# Antibody Fv design against very short patch repair endonuclease

Target, bacterial very short patch repair endonuclease: MADTFSAEQRSEIMRRVRGRDTSAEWRLRRALWARGLRGYRIDSRRLPGRPDAAYSRWKLAIFVDGCFWHGCPDHCRMPNSNRAYWEAKIGRNIARDRRTDAELASMGWRVLRIWEHEVKADPAAAAMKAERALRRQKAILHSK

Starting Fv (heavy chain H: and light chain L:, each numbered sequentially): VH: QVQLQESGPGLVAPSQSLSITCTVSGFSLILTFINWVRQPPGKGLEWLGMILTPLLKSYNSALKSRLSISKDNSKSQVFLKMNSLHTDDTARYYCARDNHRYLDYWGQGTTLTVSS VL: DIVLTQSPASLSASVGETVTITCRASGNLGYYIAWYQQKQGKSPQLLVYSNHDLFDGVPSRFSGSGSGTQYSLKINSLQPEDFGSYYCQHESLYTVTFGGGTKLEIK

Co-folded model of the target and the binder:
């Protein structure tokens, strides 16, 4: 048990070091914070798909989709070797994303998916998309 | 740049079969849903089907008995086949790229006329 | 299967007016609605996705709104280049549906 958690801890540390200032998730969170869009939860285990940011009061779930793992049309670079394996694996991820979207929608949540490359190119524009989605959700709640 | 281009026979007799090719460029076809949509003269858009992989396809339920969609990733091509053509199948046929459930780029379309 | 009913089927308006096109759904769309413009003789072009996000290069006079089963496309300060047909679209679990369309004529 202790050795298993220690290995996971080492993996987590390496991920943090490598991706801290350049990860799409981190860039989006900084941009959200800079716009005053605080109060989101990270790693919401109770929501389908574990959104990268979740505003429970306004029922807005935000996903930053990695371009490789979620099949970005413009930026998914399929490895040359073992193409059938990777096609099946990434195809399953794409199918799961659509099921997750449908499940969240049935729970009354709005889903916003933003490609990793979009966040990295313009984190402020990505945060503006989130702000517009939040304003719409707030308006819906106030009208009820 | 992202481009889709349809090519087909133009004119086909009733009861024959149709094969239309969508050739794409400027993006990776292998993990991109491609949709087929048709539009009869003076009428609205009708979705025909979509394909991501040979094992992940979907068809318009009213037409699925006559439709087959396939792809060749090495040629950057998607194929629409429709059997047992009627004059009602006269339409402009489009292929379109799916991006997060929305059709962001469309081909110019190719016209099919089904006539005796 | 979701059915999308657009209204009106056709609409005439003058340059500078504001127009609204409605798309009613037979079930909750969960904000998964897009709007397309089709000029005569041309392919459809994406205007709005995810209910209210503008596609690249679309003027800010276009806006989408709505929730549940009722959605709208609004065009503020109508321009001559805005005439043509407009379609709403939804996708649910690999099934795509279009509305019947709205023809917008200037004048």
């Amino acid at each position: 048990m202790a050795d298993t958690f220690s290995a996971e801890q080492r993996s987590e540390i390496m991920r943090r070091v490598r991706g801290r200032d350049t990860s799409a998730e981190w860039r989006l969170r900084r941009a959200l914070w800079a716009r005053g869009l605080r109060g989101y939860r990270i790693d919401s285990r109770r929501l389908p798909g574990r959104p990268d940011a979740a505003y429970s009061r306004w029922k807005l779930a935000i996903f930053v989709d990695g371009c490789f793992w979620h099949g970005c049309p413009d930026h998914c670079r399929m490895p040359n070797s073992n193409r059938a394996y990777w096609e099946a694996k990434i195809g399953r991820n794409i199918a799961r994303d659509r099921r997750t979207d449908a499940e969240l929608a049935s729970m009354g949540w709005r889903v916003l998916r933003i490609w990793e490359h979009e966040v990295k190119a313009d984190p402020a524009a990505a945060a503006m998309k989130a702000e517009r989605a939040l304003r719409r959700q707030k308006a819906i709640l106030h009208s009820k | 740049q992202v481009q889709l281009q349809e090519s087909g026979p133009g004119l086909v007799a009733p009861s024959q079969s149709l094969s239309i090719t969508c050739t794409v460029s400027g993006f990776s076809l292998i993990l991109t849903f491609i949709n087929w949509v048709r539009q009869p003269p003076g009428k609205g858009l009708e979705w025909l089907g979509m394909i991501l992989t040979p094992l992940l396809k979907s068809y318009n339920s009213a037409l699925k008995s006559r439709l087959s969609i396939s792809k060749d990733n090495s040629k950057s091509q998607v194929f629409l086949k429709m059997n047992s053509l009627h004059t009602d199948d006269t339409a402009r046929y489009y292929c379109a790229r799916d991006n997060h459930r929305y059709l962001d780029y469309w081909g110019q379309g190719t016209t099919l006329t089904v006539s005796s | 299967d979701i059915v999308l009913t657009q209204s009106p089927a056709s609409l005439s308006a003058s340059v500078g007016e504001t127009v609204t096109i409605t798309c009613r759904a037979s079930g909750n769309l969960g904000y998964y609605i897009a709007w397309y413009q089709q000029k005569q003789g041309k392919s459809p072009q994406l205007l709005v996705y995810s209910n209210h996000d503008l596609f690249d290069g679309v003027p800010s006079r276009f806006s989408g709104s709505g929730s549940g089963t009722q959605y709208s496309l609004k065009i503020n300060s109508l321009q001559p280049e805005d005439f043509g047909s407009y379609y709403c679209q939804h996708e649910s679990l690999y099934t795509v549906t279009f509305g019947g369309g709205t023809k917008l004529e200037i004048k």

All structures and outcomes here are predictions, and none rests on a binding measurement.

## L:Y94N

In CDR-L3, L:Y94 lies against target A95 and R98 and hydrogen-bonds to the A95 backbone. The asparagine variant comes out behind the starting design in the prediction and is dropped. It cannot be placed reliably on the target, so loss of the ring's packing in this background is only a tentative explanation.

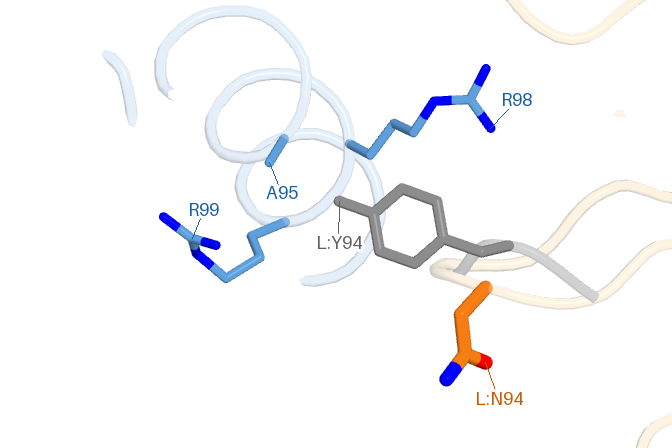
L:Y94N beside target A95, R98 and R99, with the old side chain gray, the new one orange and target residues blue. The close-ups each come from a single predicted structure, whose polar contacts are dashed; a bond that most other predictions lack is treated as absent in the text.

## H:L56F

H:L56, in CDR-H2, only grazes target A95. Phenylalanine leaves computed binding about level and is not kept. The ring rests on target R92 and A95, while L:Y94 gains a hydrogen bond to target R99 and L:Y32 loses one to D101, changes that may cancel.

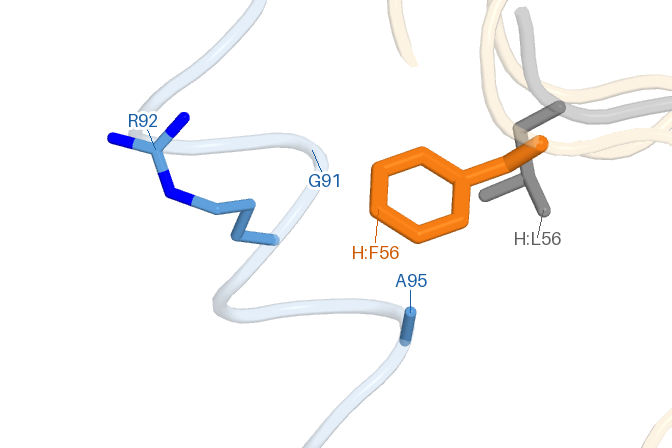
H:L56F with target G91, R92 and A95.

## H:L31F

H:L31, in CDR-H1, sits against target M78, E87, I90 and I94. Phenylalanine is predicted to boost binding greatly, and this variant becomes the best design so far. The ring retains those partners and also reaches target G71 and C76. It probably fills this largely nonpolar patch more completely, outweighing some packing lost by its CDR-H1 neighbors.

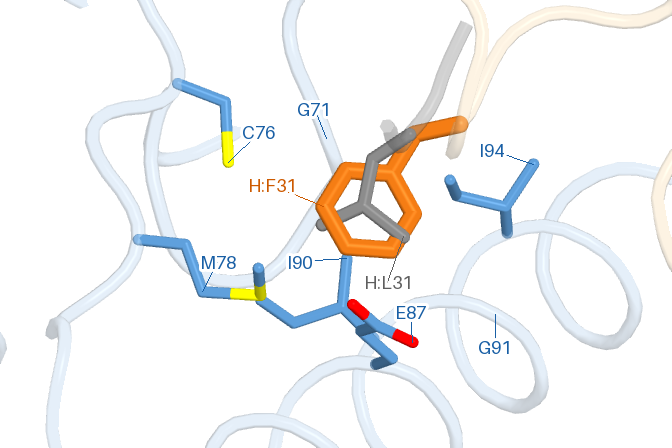
H:L31F among target G71, C76, M78, E87, I90 and I94.

## L:Y32L

In CDR-L1, L:Y32 touches target A105 and hydrogen-bonds to the D101 backbone. Leucine is favored by the calculation and is carried forward. It keeps only the A105 contact, but L:Y31 now meets A105 too, and L:Y94 gains contacts with target A95 and R99. The smaller side chain may let the light-chain loops settle against the target helix.

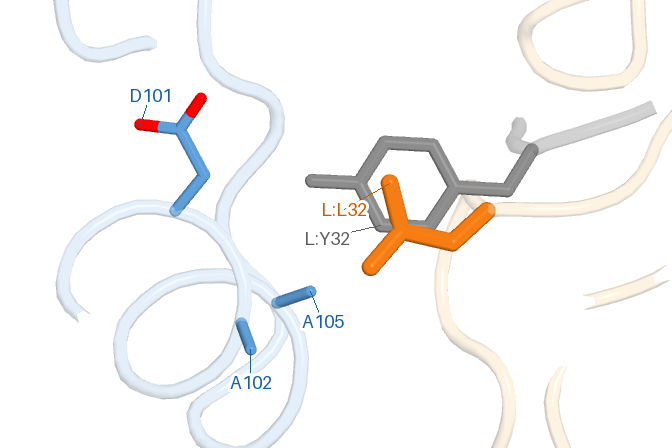
L:Y32L with target D101, A102 and A105.

## L:L93A

L:L93, in CDR-L3, has no consistent target partner at this stage. Alanine ties with the best design so far in the prediction and is not adopted. It makes no lasting contact either, which may explain the tie, although L:H52 loses its hydrogen bond to target R110.

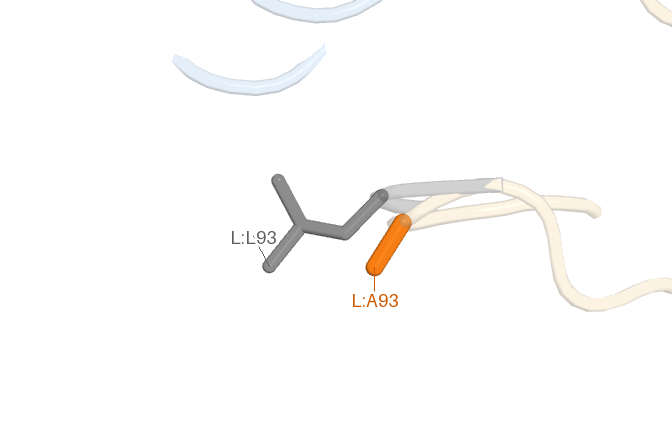
L:L93A, with no target residue near enough to show.

## H:F33D/L:L29F

H:F33 in CDR-H1 leans on target R98, while L:L29 in CDR-L1 has no stable contact. With both mutations, computed binding goes down sharply, and the pair is discarded. No dependable binding arrangement emerges, so the contacts cannot show which mutation is responsible.

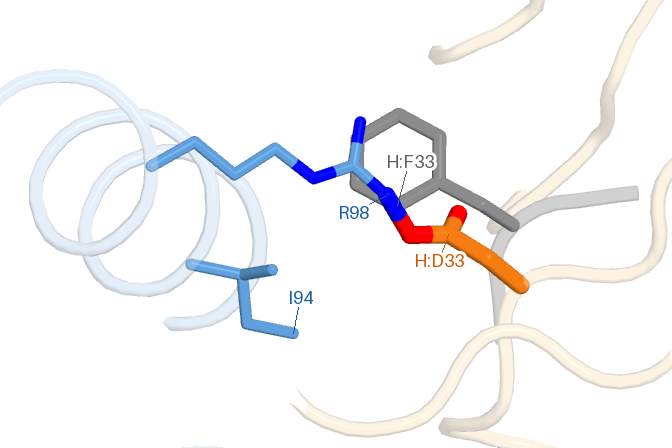
H:F33D with target I94 and R98.

## H:I30T

H:I30, in CDR-H1, just brushes target E87. The calculation finds little to separate threonine from isoleucine, so isoleucine stays. Threonine rests more fully on E87, but this contact apparently adds little.

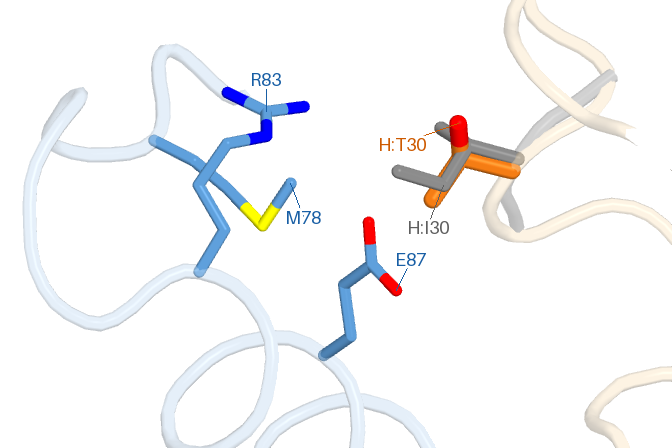
H:I30T with target M78, R83 and E87.

## H:F33E

This mutation replaces the H:F33 ring lying against target R98 with an acid. The variant is inferior by the score and is set aside. Glutamate forms a salt bridge with R98, but H:R101 loses its bridge to target D101, and H:L52 and L:Y31 lose some packing. Despite gains elsewhere in the light chain, the new charge pair seems not to repay the loss of the ring and these contacts.

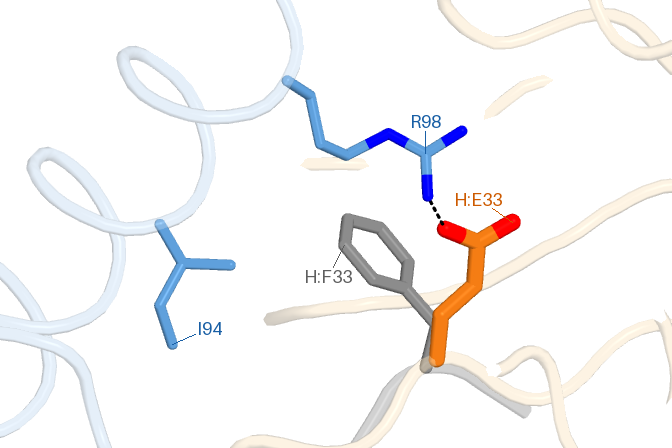
H:F33E with target I94 and R98.

## H:R101K/L:Y94F

H:R101 in CDR-H3 forms a salt bridge with target D101 and lies along the like-charged R98, hydrogen-bonding to its backbone. L:Y94 contacts target A95, R98 and R99, with hydrogen bonds to R99 and the A95 backbone. Predicted binding is essentially unchanged by the pair, and neither mutation is kept. Both new residues preserve the packing without the polar bonds, suggesting that those bonds bring little net benefit.

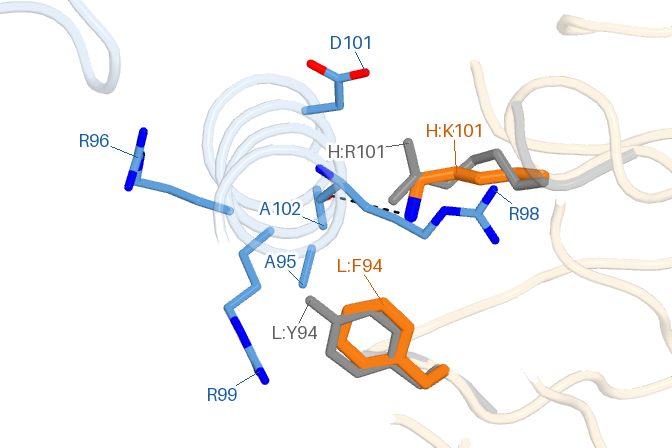
H:R101K/L:Y94F with target A95, R98, R99 and D101.

## H:P54L

H:P54, in CDR-H2, makes no persistent contact with the target. Leucine comes out level in the prediction and is not retained. It also fails to engage the target, the likely reason that little changes.

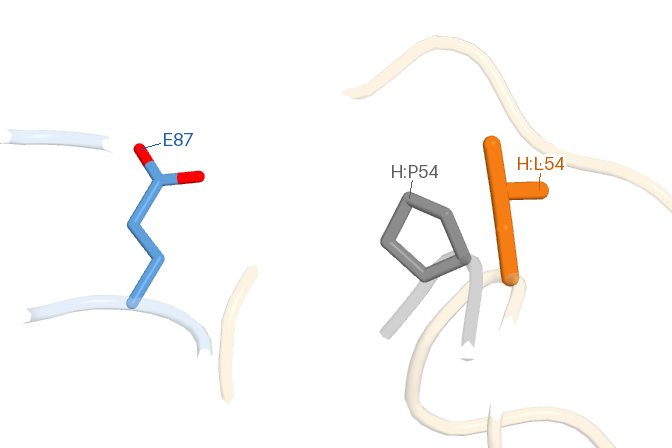
H:P54L with target E87.

## H:R101M/L:Y94H

Here the residues replaced are again H:R101, on target R98 and D101, and L:Y94, on target A95, R98 and R99. The variant is about equal by the score, and the best design so far stands. Methionine still lies against R98, whereas histidine holds no regular contact. New packing by L:L93 on target R98 and R99, and by H:L56 on G91, may compensate.

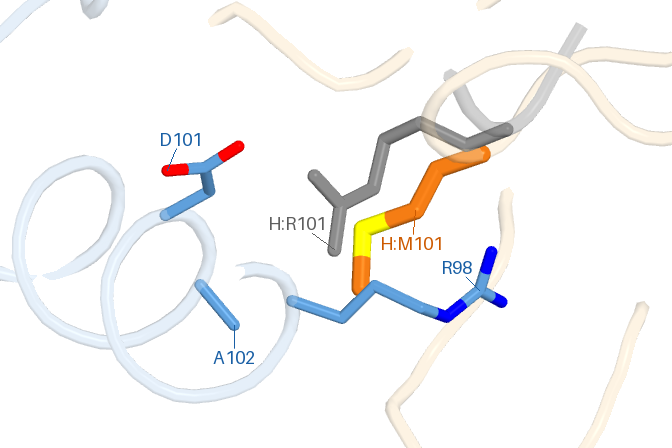
H:R101M with target R98, D101 and A102.

## L:H52D/L:L93F

L:H52 in CDR-L2 hydrogen-bonds with target R110 and R136 and touches I140, while L:L93 has no regular partner. The pair comes out ahead in the prediction, and both mutations are carried forward. Aspartate forms salt bridges with R110 and R136, and phenylalanine spreads over target R99, A102 and E103. Either charge complementarity or added helix coverage could account for the gain, as neither mutation is tested alone.

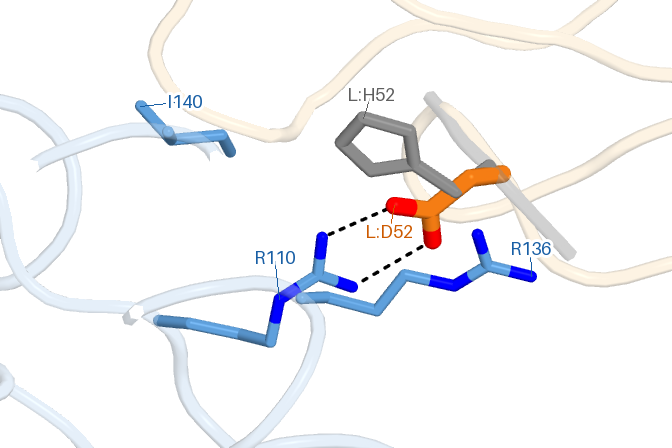
L:H52D with target R110, R136 and I140.

## H:D98T

In CDR-H3, H:D98 makes a salt bridge with target R98. Threonine is strongly disfavored by the calculation, so aspartate remains. The neutral side chain only skims target P73 and R98. The heavy chain picks up bonds to target P73, D74 and W115 while losing packing on G91 and A95, suggesting that the bridge helps hold the Fv on the helix.

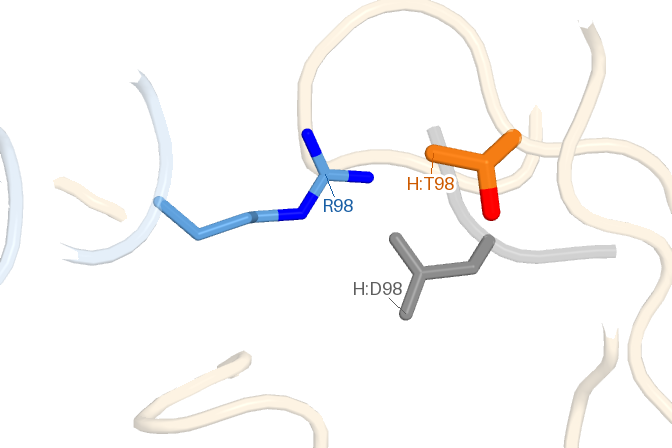
H:D98T with target R98.

## H:F31V/H:R101Y

H:F31 covers target G71, C76, M78, E87, I90 and I94, and H:R101 engages target R98 and D101. Together the mutations are predicted to diminish binding greatly, and they are rejected. Valine reaches only G71, whereas tyrosine still touches and hydrogen-bonds with R98 and D101. The vacated nonpolar patch is the likelier cause, though the two effects are not separated.

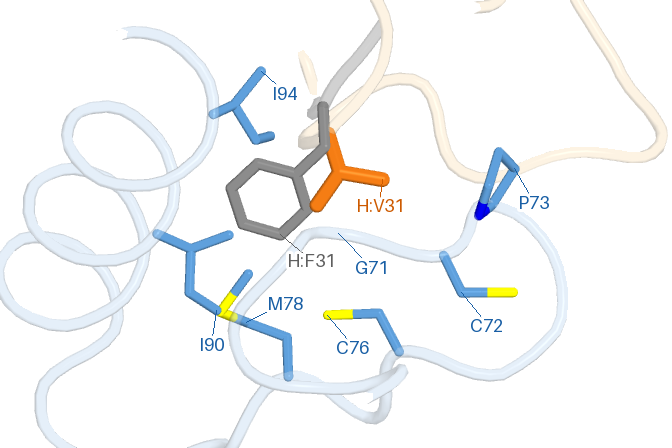
H:F31V with target G71, C76, M78, I90 and I94.

## H:F31Y/L:Y31F

This variant adds a hydroxyl to H:F31, in the patch around target M78 and I90, and removes one from L:Y31, which rests on target A105, W109, R110 and V111. Computed binding goes down, and the pair is dropped. The heavy-chain ring loses target E87 and I94, and the light-chain ring loses W109. A hydroxyl may fit the nonpolar patch poorly, but either mutation could carry the cost.

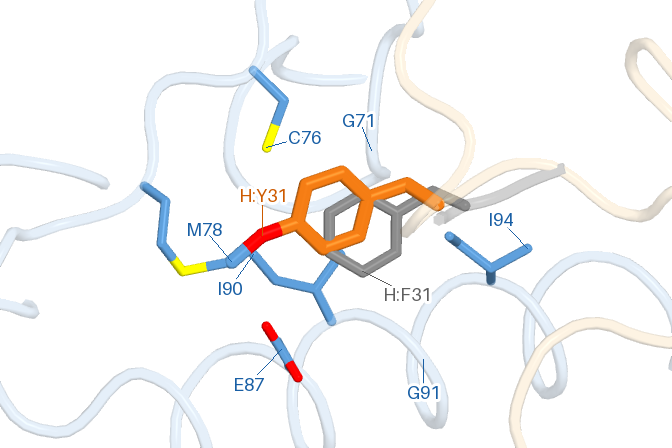
H:F31Y with target G71, C76, M78, E87, I90 and I94.

## L:L29I

L:L29 makes only glancing contact with target A105. Isoleucine has no clear effect on predicted binding and is not taken up. It has no lasting target contact, consistent with a position that contributes little directly.

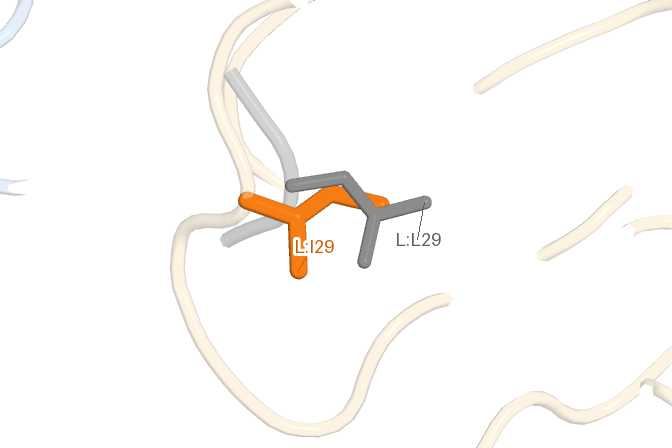
L:L29I, with no target residue close enough to draw.

## L:D52E

L:D52 pairs with the positive charges of target R110 and R136. The longer glutamate is on a par by the score, and aspartate stays. Glutamate keeps the R110 bridge and still lies against R136 without bridging to it, so that second bridge appears dispensable.

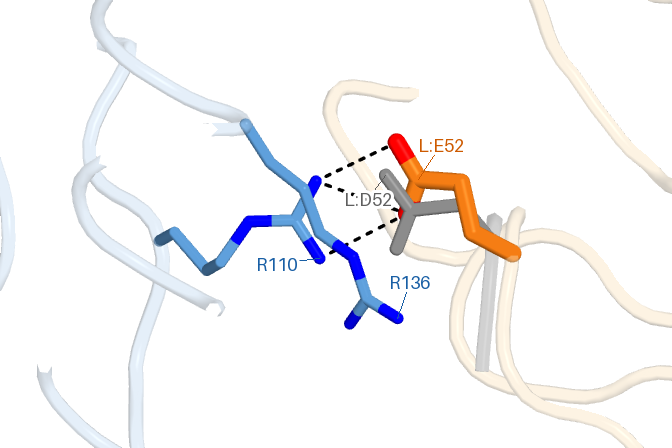
L:D52E with target R110 and R136.

## H:L31F/L:Y32L/L:H52D/L:L93F

The best design overall carries these four mutations. It is far superior to the starting design by the score, and its interface is predicted with confidence.

Final sequence: VH: QVQLQESGPGLVAPSQSLSITCTVSGFSLIFTFINWVRQPPGKGLEWLGMILTPLLKSYNSALKSRLSISKDNSKSQVFLKMNSLHTDDTARYYCARDNHRYLDYWGQGTTLTVSS VL: DIVLTQSPASLSASVGETVTITCRASGNLGYLIAWYQQKQGKSPQLLVYSNDDLFDGVPSRFSGSGSGTQYSLKINSLQPEDFGSYYCQHESFYTVTFGGGTKLEIK

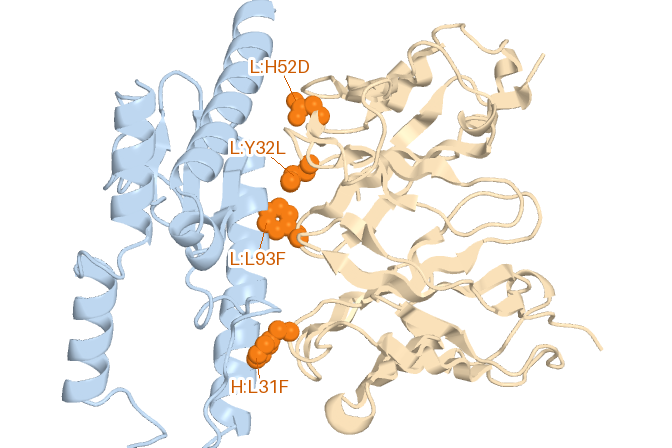
The whole final complex, with the target pale blue, the binder pale orange and side chains that differ from the start as orange spheres.

## What this target wants from a binder

The predictions most clearly favor two heavy-chain anchors. One is a large, nonpolar ring, H:F31, in the patch formed by target G71, C76, M78, E87, I90 and I94. The other is an acid, H:D98, paired with target R98. That arginine also forms a bridge with L:E91, and the calculation prefers the ring of H:F33 beside it to a further acid.

On the light chain, the predictions favor leucine over tyrosine at L:32, against target A102 and A105. They also favor the combination of an acid of either length at L:52, facing target R110 and R136, with phenylalanine at L:93 on the helix.

H:30, H:54 and H:56 tolerate the mutations tried without a predicted gain. So do H:101 and L:94 when changed together to lysine and phenylalanine or to methionine and histidine, although asparagine at L:94 is disfavored in the starting design. The predictions argue against losing the charge at H:98 or putting an acid at H:33, and, on the evidence of paired mutations only, against valine or tyrosine at H:31.